User: My target is the Co-chaperone DjlA N-terminal domain-containing protein from Runella, and I have a 64-residue minibinder.

Target: MEALSPLLYSGLGSIIYALIKFDGRMQSEESLNARLILLDQGPLGVQAVHSFQLCEHYRKSVEEAYHSAMNCFVSHKKELNHEVKQYFIGVMRKIVKSDNRVTRKEVEFLKKFREDLHNI

Starting binder: MSKKEKLLDIGLEIAEILSDVEIEIDKKNKEYNILDSVEYDEEKGIVKIYLKKDKDKGKIIEIN

In silico complex, binder last:
Amino acid sequence: MEALSPLLYSGLGSIIYALIKFDGRMQSEESLNARLILLDQGPLGVQAVHSFQLCEHYRKSVEEAYHSAMNCFVSHKKELNHEVKQYFIGVMRKIVKSDNRVTRKEVEFLKKFREDLHNI
Amino acid sequence: MSKKEKLLDIGLEIAEILSDVEIEIDKKNKEYNILDSVEYDEEKGIVKIYLKKDKDKGKIIEIN
Repeated sequence: MEALSPLLYSGLGSIIYALIKFDGRMQSEESLNARLILLDQGPLGVQAVHSFQLCEHYRKSVEEAYHSAMNCFVSHKKELNHEVKQYFIGVMRKIVKSDNRVTRKEVEFLKKFREDLHNI
Repeated sequence: MSKKEKLLDIGLEIAEILSDVEIEIDKKNKEYNILDSVEYDEEKGIVKIYLKKDKDKGKIIEIN
């Protein structure tokens, strides 16, 4: 596994915050579960958790967190190859599946994110 | 790779396909034609598909 910029993982943390807040289920339990899944991604997952927690601290809107994540990804687009894009989408899919229920809102978010990520 | 994990993956794929279409499963409940969610029921070992009324369709992410 090749080393990635920690700043790409900051984007990952922000986009996951946006996903959970968009679904309308941002509560302590959902926040904890998301952070645990991010920590399971290895040492760089800590950077994603840090970014997620900053979004929570500043109470960023879905739009603010989404744009912040996209700015991170665009700024590091040379490192954001197909494999990394698929990996980040995979982490988001894991979070969506974590409570045994997949909502239409989560699917719509994933579809938009996948398309926007592809266009970088 | 548990059966539960495989069923959740299938559930996500079903949700992704069905999110863009109107659904008719039961003629007696035609007003429930929009996907709400897909859930794995561990007790029964089945995947459940929940539908909702058409009045909420068309609302999606607005990120400007």

How does the binder sit?

Model: All structures and binding outcomes here are computed predictions, not assay results. The binder's second strand pairs with target residues Asn100 to Arg104, through backbone hydrogen bonds from its own Asp36, Val38 and Tyr40. Its first helix faces a positively charged surface: Asp9, Glu13, Glu16 and Asp20 form salt bridges among the target's Arg93, Lys97, Lys111 and Arg114. Near the binder's tail, Ile61 and Ile63 rest on target residues including Phe22 and Tyr66.

Any residue numbered above 64 is the target's. Substitutions are always in the binder, and each variant is built on and compared with the reference, the best design so far.

User: Binder Glu16 pairs with target Arg93 and Arg114 and contacts Val107 and Lys111, while Leu35 grazes Arg104. Does binding go down after E16D+L35M?

Model: No, predicted binding stays about level, so the start remains the reference. Asp16 keeps only the Arg114 bridge, while Met35 lies against Arg104 and Val107. A shorter acid's losses may offset methionine's added packing.

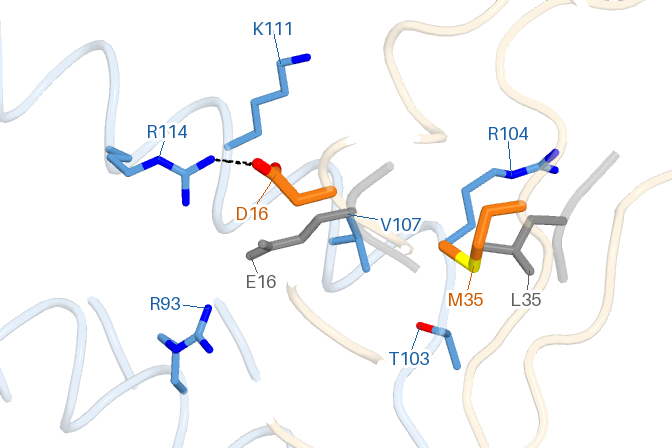
E16D+L35M near target Arg93, Arg104, Val107 and Arg114, with old side chains gray, new ones orange and target residues blue. These views use one predicted model apiece and draw its polar contacts as dashes; some don't hold up in repeat predictions, and the text doesn't count them.

User: Asp9 bridges to target Lys97, and Ser19 hydrogen-bonds to Lys111. Assess whether D9E+S19V damages binding.

Model: It doesn't; predicted binding improves, and this becomes the reference. Glu9 reaches both Arg93 and Lys97, and Val19 nestles against Val107 and Lys111, although Glu13 loses its Arg93 bridge. The longer acid, the nonpolar packing or both could be responsible.

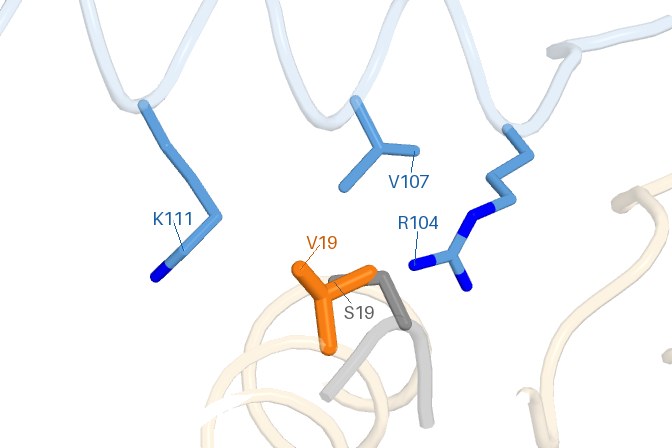
S19V beside target Arg104, Val107 and Lys111.

User: Glu39 now just brushes target Asn100 and Arg101, while Tyr40 leans on Asn100 and bonds to its backbone. How does E39L+Y40G compare with the reference?

Model: It is predicted to bind far more weakly, with no reliable placement on the target. Glycine removes the ring and loosens the backbone, which may unsettle strand pairing, though losing the acid could also matter.

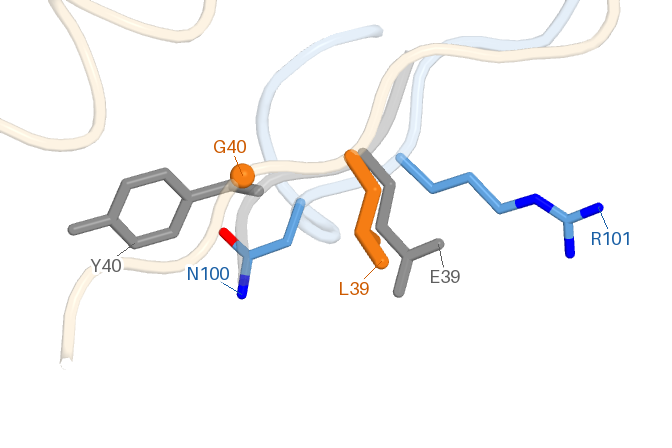
E39L+Y40G beside target Asn100 and Arg101.

User: Val19 touches target Val107 and Lys111, and Ser37 skims Arg101 to Thr103. Is V19R+S37R worth synthesizing for tighter binding?

Model: Yes, likely: computed binding improves, and both substitutions carry forward. Arg19 makes a backbone hydrogen bond with Arg104 and lies along Val107, Glu108 and Lys111, while Arg37 meets Thr103. The arginines sit near the like charges of Lys111 and Arg101, so perhaps added packing outweighs repulsion.

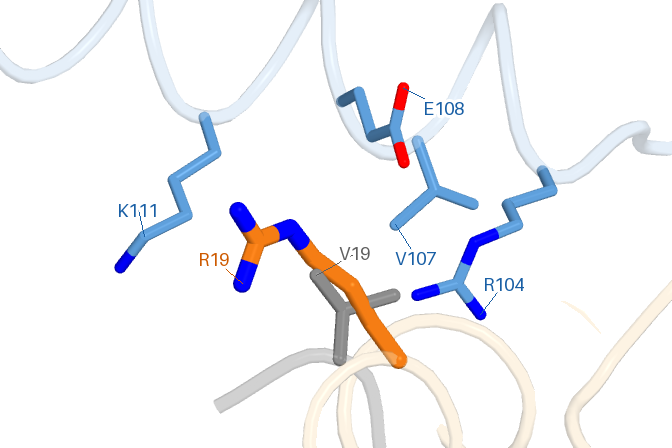
V19R among target Arg104, Val107, Glu108 and Lys111.

User: Leu35 hardly reaches target Arg104, and Arg37 rests on Thr103 near Arg101. Does L35Q+R37Q lower binding?

Model: Yes, predicted binding drops sharply, leaving no dependable bound arrangement. Leucine's faint target contact doesn't explain that; it might instead support the binder's fold, but the Arg37 change clouds the cause.

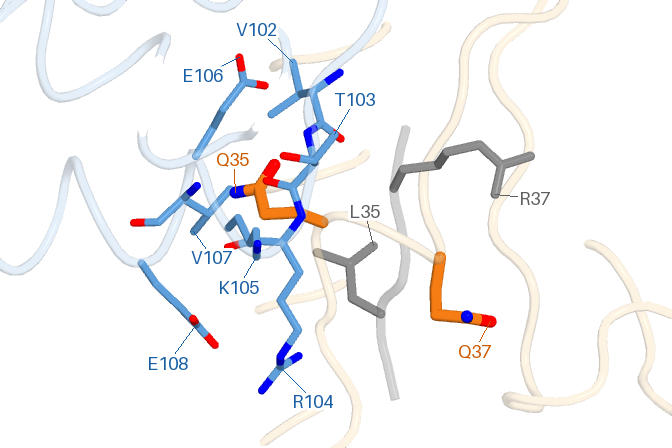
L35Q+R37Q laid onto the earlier design's pose, near target Thr103, Arg104 and Val107.

User: Glu16 bridges to target Arg93 and Arg114, while Arg19 contacts Arg104, Val107, Glu108 and Lys111. Does E16K+R19Q damage binding?

Model: It does; modelled binding suffers badly, and the binder's position becomes uncertain. Lysine puts a positive charge where an acid paired with arginines, so repulsion is plausible, possibly compounded by losing Arg19's packing.

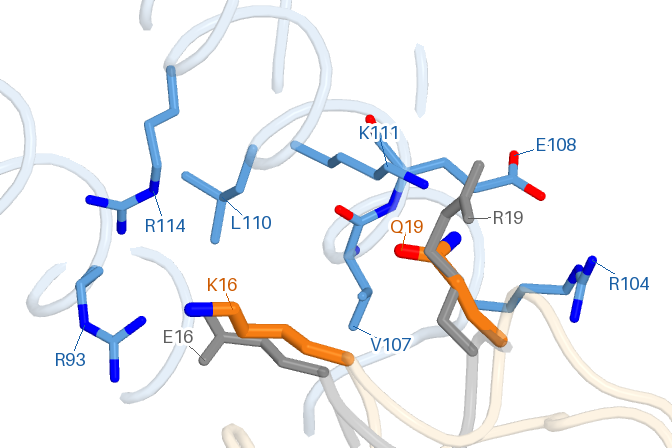
E16K+R19Q near target Arg93, Val107, Lys111 and Arg114.

User: Leu8 sits against target Lys97 and Asn100, and Tyr40 holds Asn100 by backbone and side chain. Describe how L8H+Y40R binds compared with the reference.

Model: Far more weakly, by prediction, and no trustworthy complex emerges. Both substitutions put more polar groups by the target's Asn100 loop, and Arg40 adds positive charge near a basic surface. Either could disturb the fit.

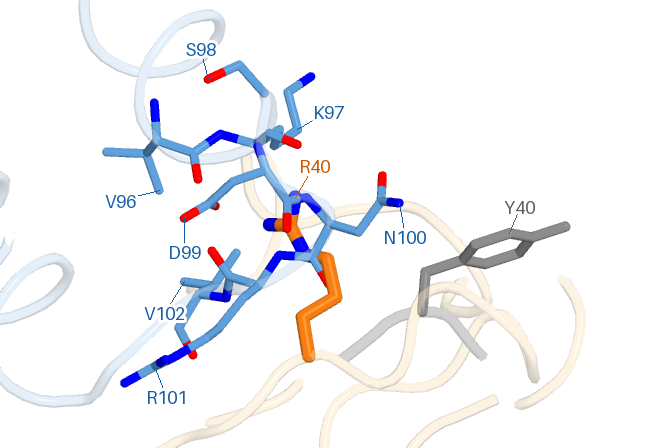
Y40R overlaid on the earlier design's pose, near target Lys97, Asn100 and Arg101.

User: With Leu8 on target Lys97 and Asn100, and Leu35 grazing Arg104, is L8Y+L35Q worth making for tighter binding?

Model: No, it is expected to bind much worse and cannot be placed with confidence. Tyrosine may be too bulky, but L35Q also appeared in an earlier steep decline, so the blame is unresolved.

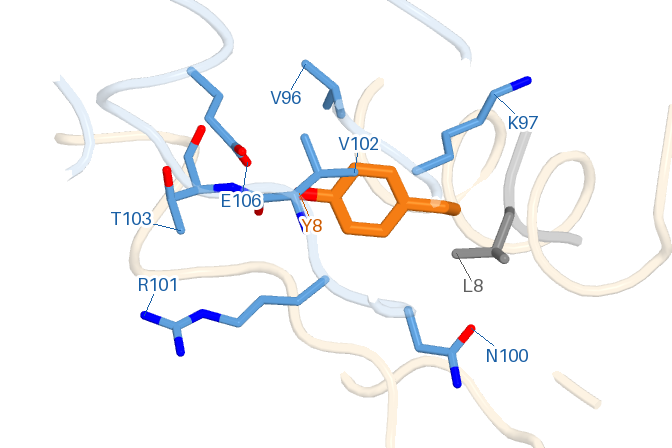
L8Y laid onto the earlier design's pose, near target Val96, Lys97 and Asn100.

User: Arg19 spans target Arg104, Val107, Glu108 and Lys111, and Val38 pairs with the backbone of Val102. Does binding fall after R19V+V38M?

Model: No, predicted binding rises instead, making this the reference. Val19 retains the Arg104 backbone bond and packs against all those target residues, with no positive charge beside Lys111. Met38 preserves strand pairing and adds packing on Val102, while Asp20 regains a bridge to Lys111. Charge relief and a fuller fit may both help.

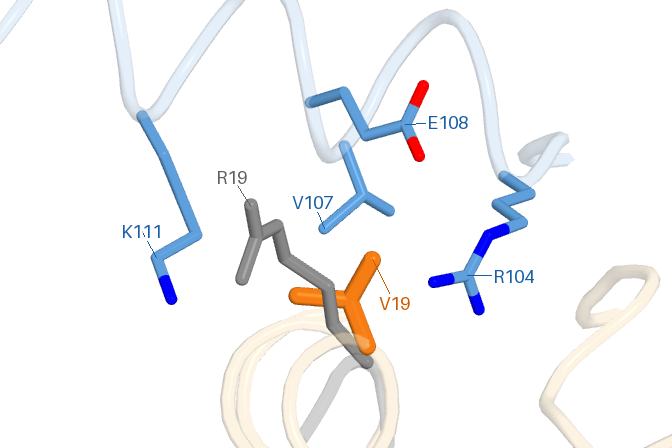
R19V among target Arg104, Val107, Glu108 and Lys111.

User: Leu8 now touches only target Lys97, and Glu42, in a binder loop, hydrogen-bonds to Asn100. Assess whether L8E+E42D harms binding.

Model: It does; computed binding suffers greatly. Both new residues keep those contacts, and only Val19's packing on Glu108 disappears, so the contacts don't explain a loss this large. Position 8 may need a leucine-like, nonpolar side chain.

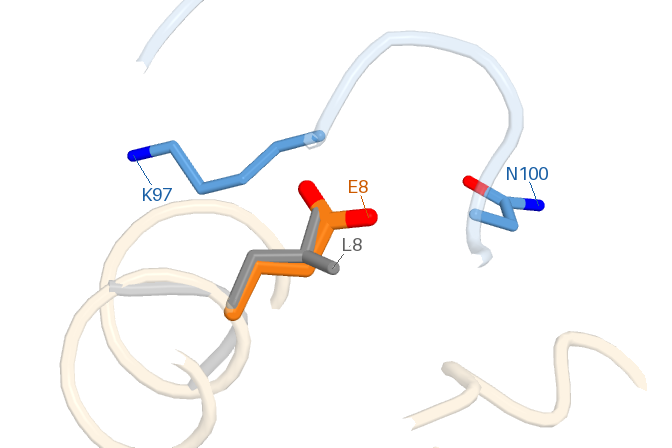
L8E beside target Lys97 and Asn100.

User: Leu35 now has a backbone hydrogen bond with target Arg104, while Ile46, on the third strand, has no lasting target contact. How does L35F+I46V compare with the reference?

Model: Its predicted binding is far weaker. Phe35 keeps the bond and presses on Arg104 and Val107, but Val19 loses Arg104 and Glu108. The ring may compete with the binder's helix for this patch.

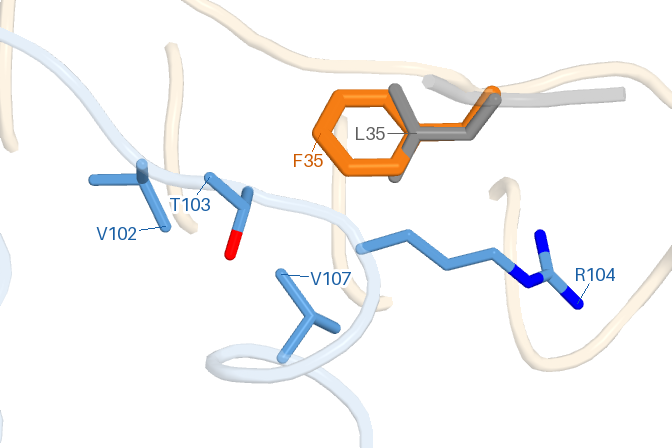
L35F beside target Val102, Thr103, Arg104 and Val107.

User: L35F+G58S changes that same Arg104-bonded leucine and a loop glycine with no stable target contact. Is it worth synthesizing?

Model: No, it is predicted to bind much worse. Phe35 again meets Arg104 and Val107 while Val19 lets go of Arg104 and Glu108. New Arg104 contacts from binder Glu22 and Asn33 apparently don't compensate.

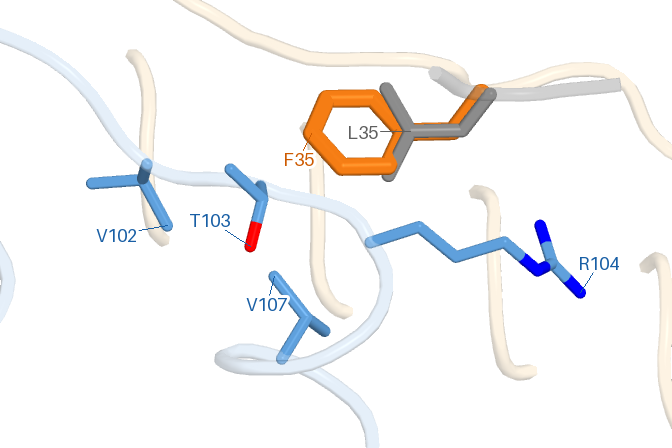
L35F with target Arg104 and Val107 nearby.

User: Ser2, in the binder's opening loop, has no regular target partner, and Leu35 bonds to Arg104. Does binding go down with S2T+L35F?

Model: Yes, steeply in the predictions. Thr2 gains no contact, Phe35 packs as before, and Val19 sheds the same contacts. The repetition casts suspicion on phenylalanine, without isolating it.

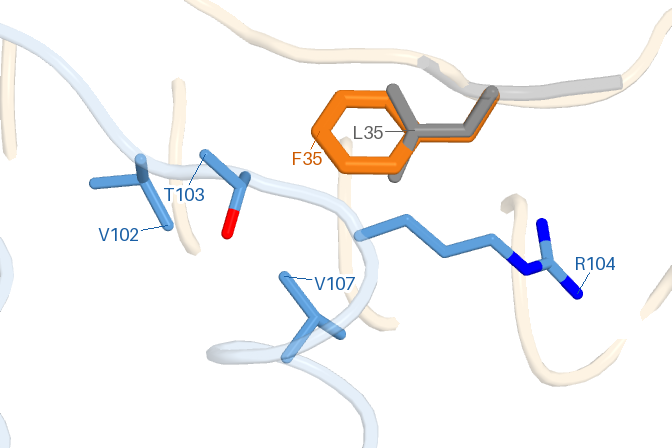
L35F facing target Val102 to Arg104 and Val107.

User: Binder Glu22, in a loop, lacks a steady target contact in the reference, unlike Leu35 with its Arg104 bond. Does E22Q+L35F damage binding?

Model: It does; predicted binding suffers, though less severely. Gln22 and Phe35 both lean on Arg104, but positions 19 and 35 lose their backbone bonds to it, and Val19 leaves Glu108 and Lys111. The new packing seems a poor exchange.

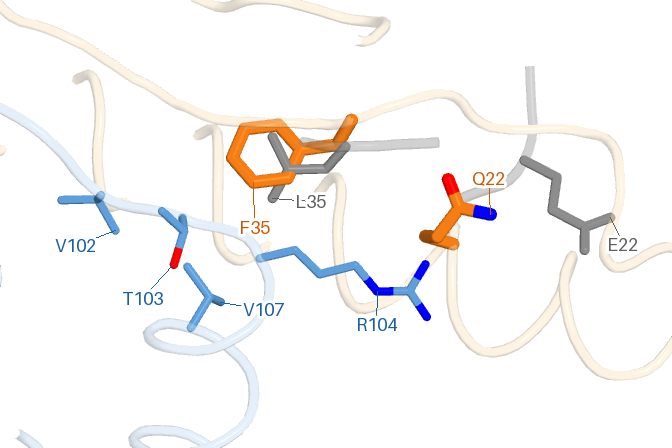
E22Q+L35F near target Thr103, Arg104 and Val107.

User: Glu9 bridges to target Arg93 and Lys97; Glu16 bridges to Arg93 and Arg114 and touches Val107. Describe how E9D+E16G binds.

Model: It is modelled as binding more weakly than the reference. Asp9 keeps its bridges, whereas Gly16 offers only a backbone hydrogen bond to Lys111. Losing the acid at 16 is the likelier cause, and glycine also tends to destabilize helices.

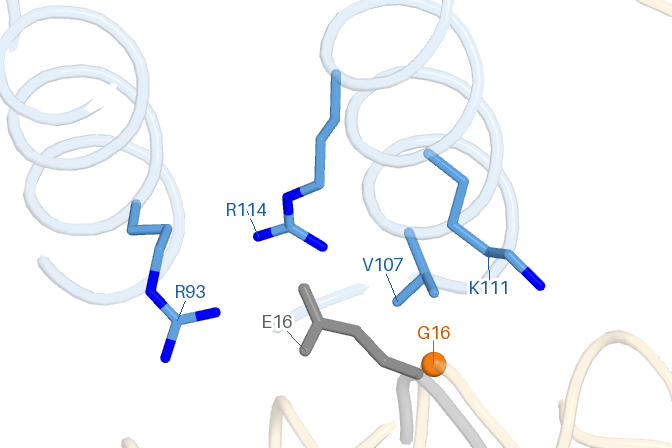
E16G near target Arg93, Val107, Lys111 and Arg114.

User: Leu35 bonds to target Arg104, and binder loop residue Glu43 has no persistent target contact. Is L35F+E43K worth making for tighter binding?

Model: Probably not; predicted binding looks unchanged, and the reference stays. Phe35 lies on Arg104 and Val107, and Val19 loses Glu108 but this time keeps Arg104. Phenylalanine may be tolerable when that contact survives. Lys43 finds no target partner, so its role is unexplained.

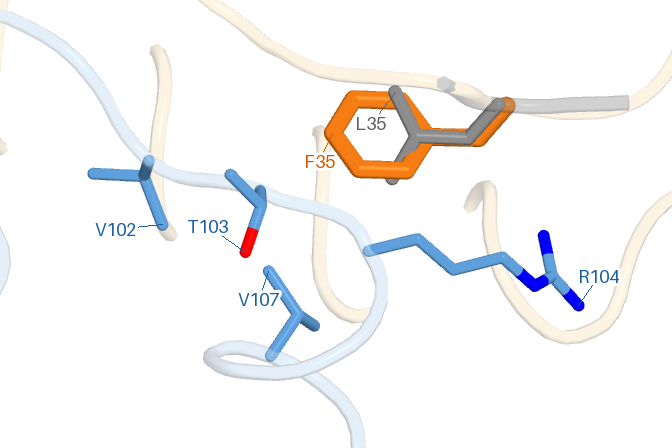
L35F alongside target Val102, Arg104 and Val107.

User: Asp20 pairs with target Lys111, and Tyr40 both bonds to and rests on Asn100. Does D20N+Y40R reduce binding?

Model: Yes, computed binding falls a long way, with no convincing docked structure. Asparagine cannot form the salt bridge, and arginine again replaces the ring near a basic surface. Either may be costly.

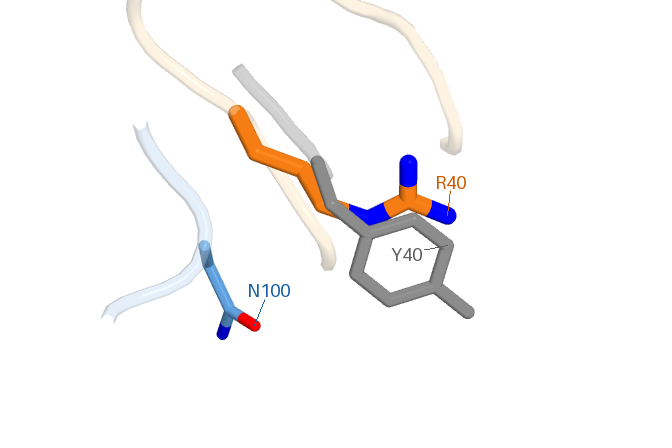
Y40R overlaid on the earlier design's pose, beside target Asn100.

User: Leu35 has its backbone bond with target Arg104, and Glu39 lies against Arg101 in a salt bridge. Assess whether L35A+E39K hurts binding.

Model: It does; predicted binding suffers heavily, and the binding geometry is unresolved. Lys39 would probably repel Arg101, while alanine removes bulk that may support the strand.

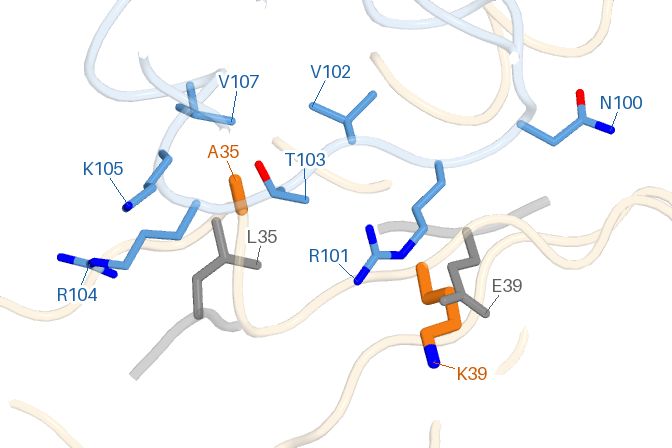
L35A+E39K laid onto the earlier design's pose, near target Arg101, Arg104 and Val107.

User: Asp36 pairs backbone to backbone with target Arg104, and Glu62, in the binder's tail, has no consistent target contact. How does D36V+E62K compare with the reference?

Model: It is predicted to bind far more weakly. Val36 keeps the backbone bond and Lys62 gains no contact, but Val19 loses Arg104 and Glu108. Both substitutions also make the binder less negative, which may suit this basic site poorly.

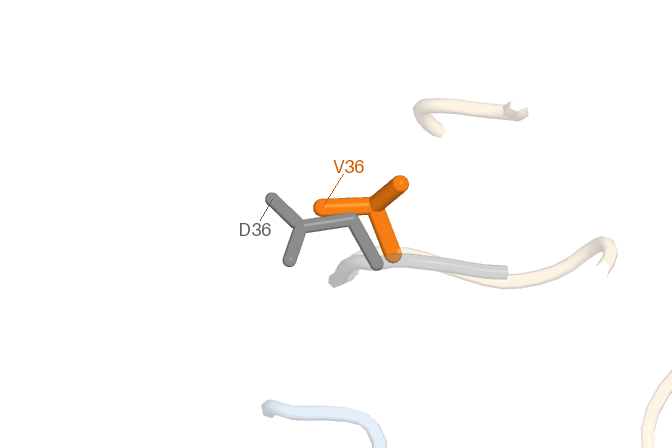
D36V in the binder, with no target residue close enough to be drawn.

User: Which design is best overall, and what does this target want?

Model: The best is the reference established by R19V+V38M. It differs from the start by D9E+S19V+S37R+V38M, is predicted to bind far better, and has a confidently modelled interface.

Final binder: MSKKEKLLEIGLEIAEILVDVEIEIDKKNKEYNILDRMEYDEEKGIVKIYLKKDKDKGKIIEIN

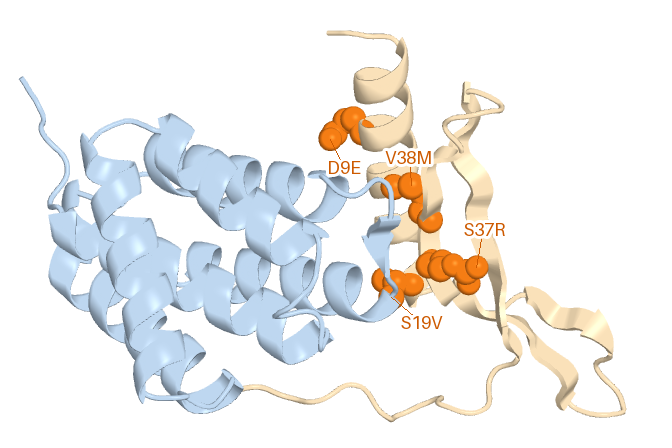
The final complex, with the target pale blue, the binder pale orange and side chains that differ from the start as orange spheres.

Because substitutions came in pairs, individual preferences are inferences. On the binder's helix, the predictions favor acids facing the target's positive charges: Glu9 for Arg93 and Lys97, Glu16 for Arg93 and Arg114, and Asp20 for Lys111. Among them sit the nonpolar Leu8, Leu12 and Val19, with the valine covering Val107 and holding Arg104.

On the second strand, they favor intact backbone pairing at positions 36, 38 and 40, along with leucine or perhaps methionine at 35, methionine at 38 against Val102, an acid at 39 for Arg101, and tyrosine at 40 against Asn100. Arg37 is retained, but its own benefit is unclear.

They disfavor variants carrying lysine at 16 or 39, glycine at 16 or 40, arginine at 40, polar or aromatic replacements for Leu8, or glutamine or alanine at 35, as well as those that remove Asp20 or Asp36. Phenylalanine at 35 at best breaks even: its extra packing usually comes with the loss of Val19's bond to target Arg104.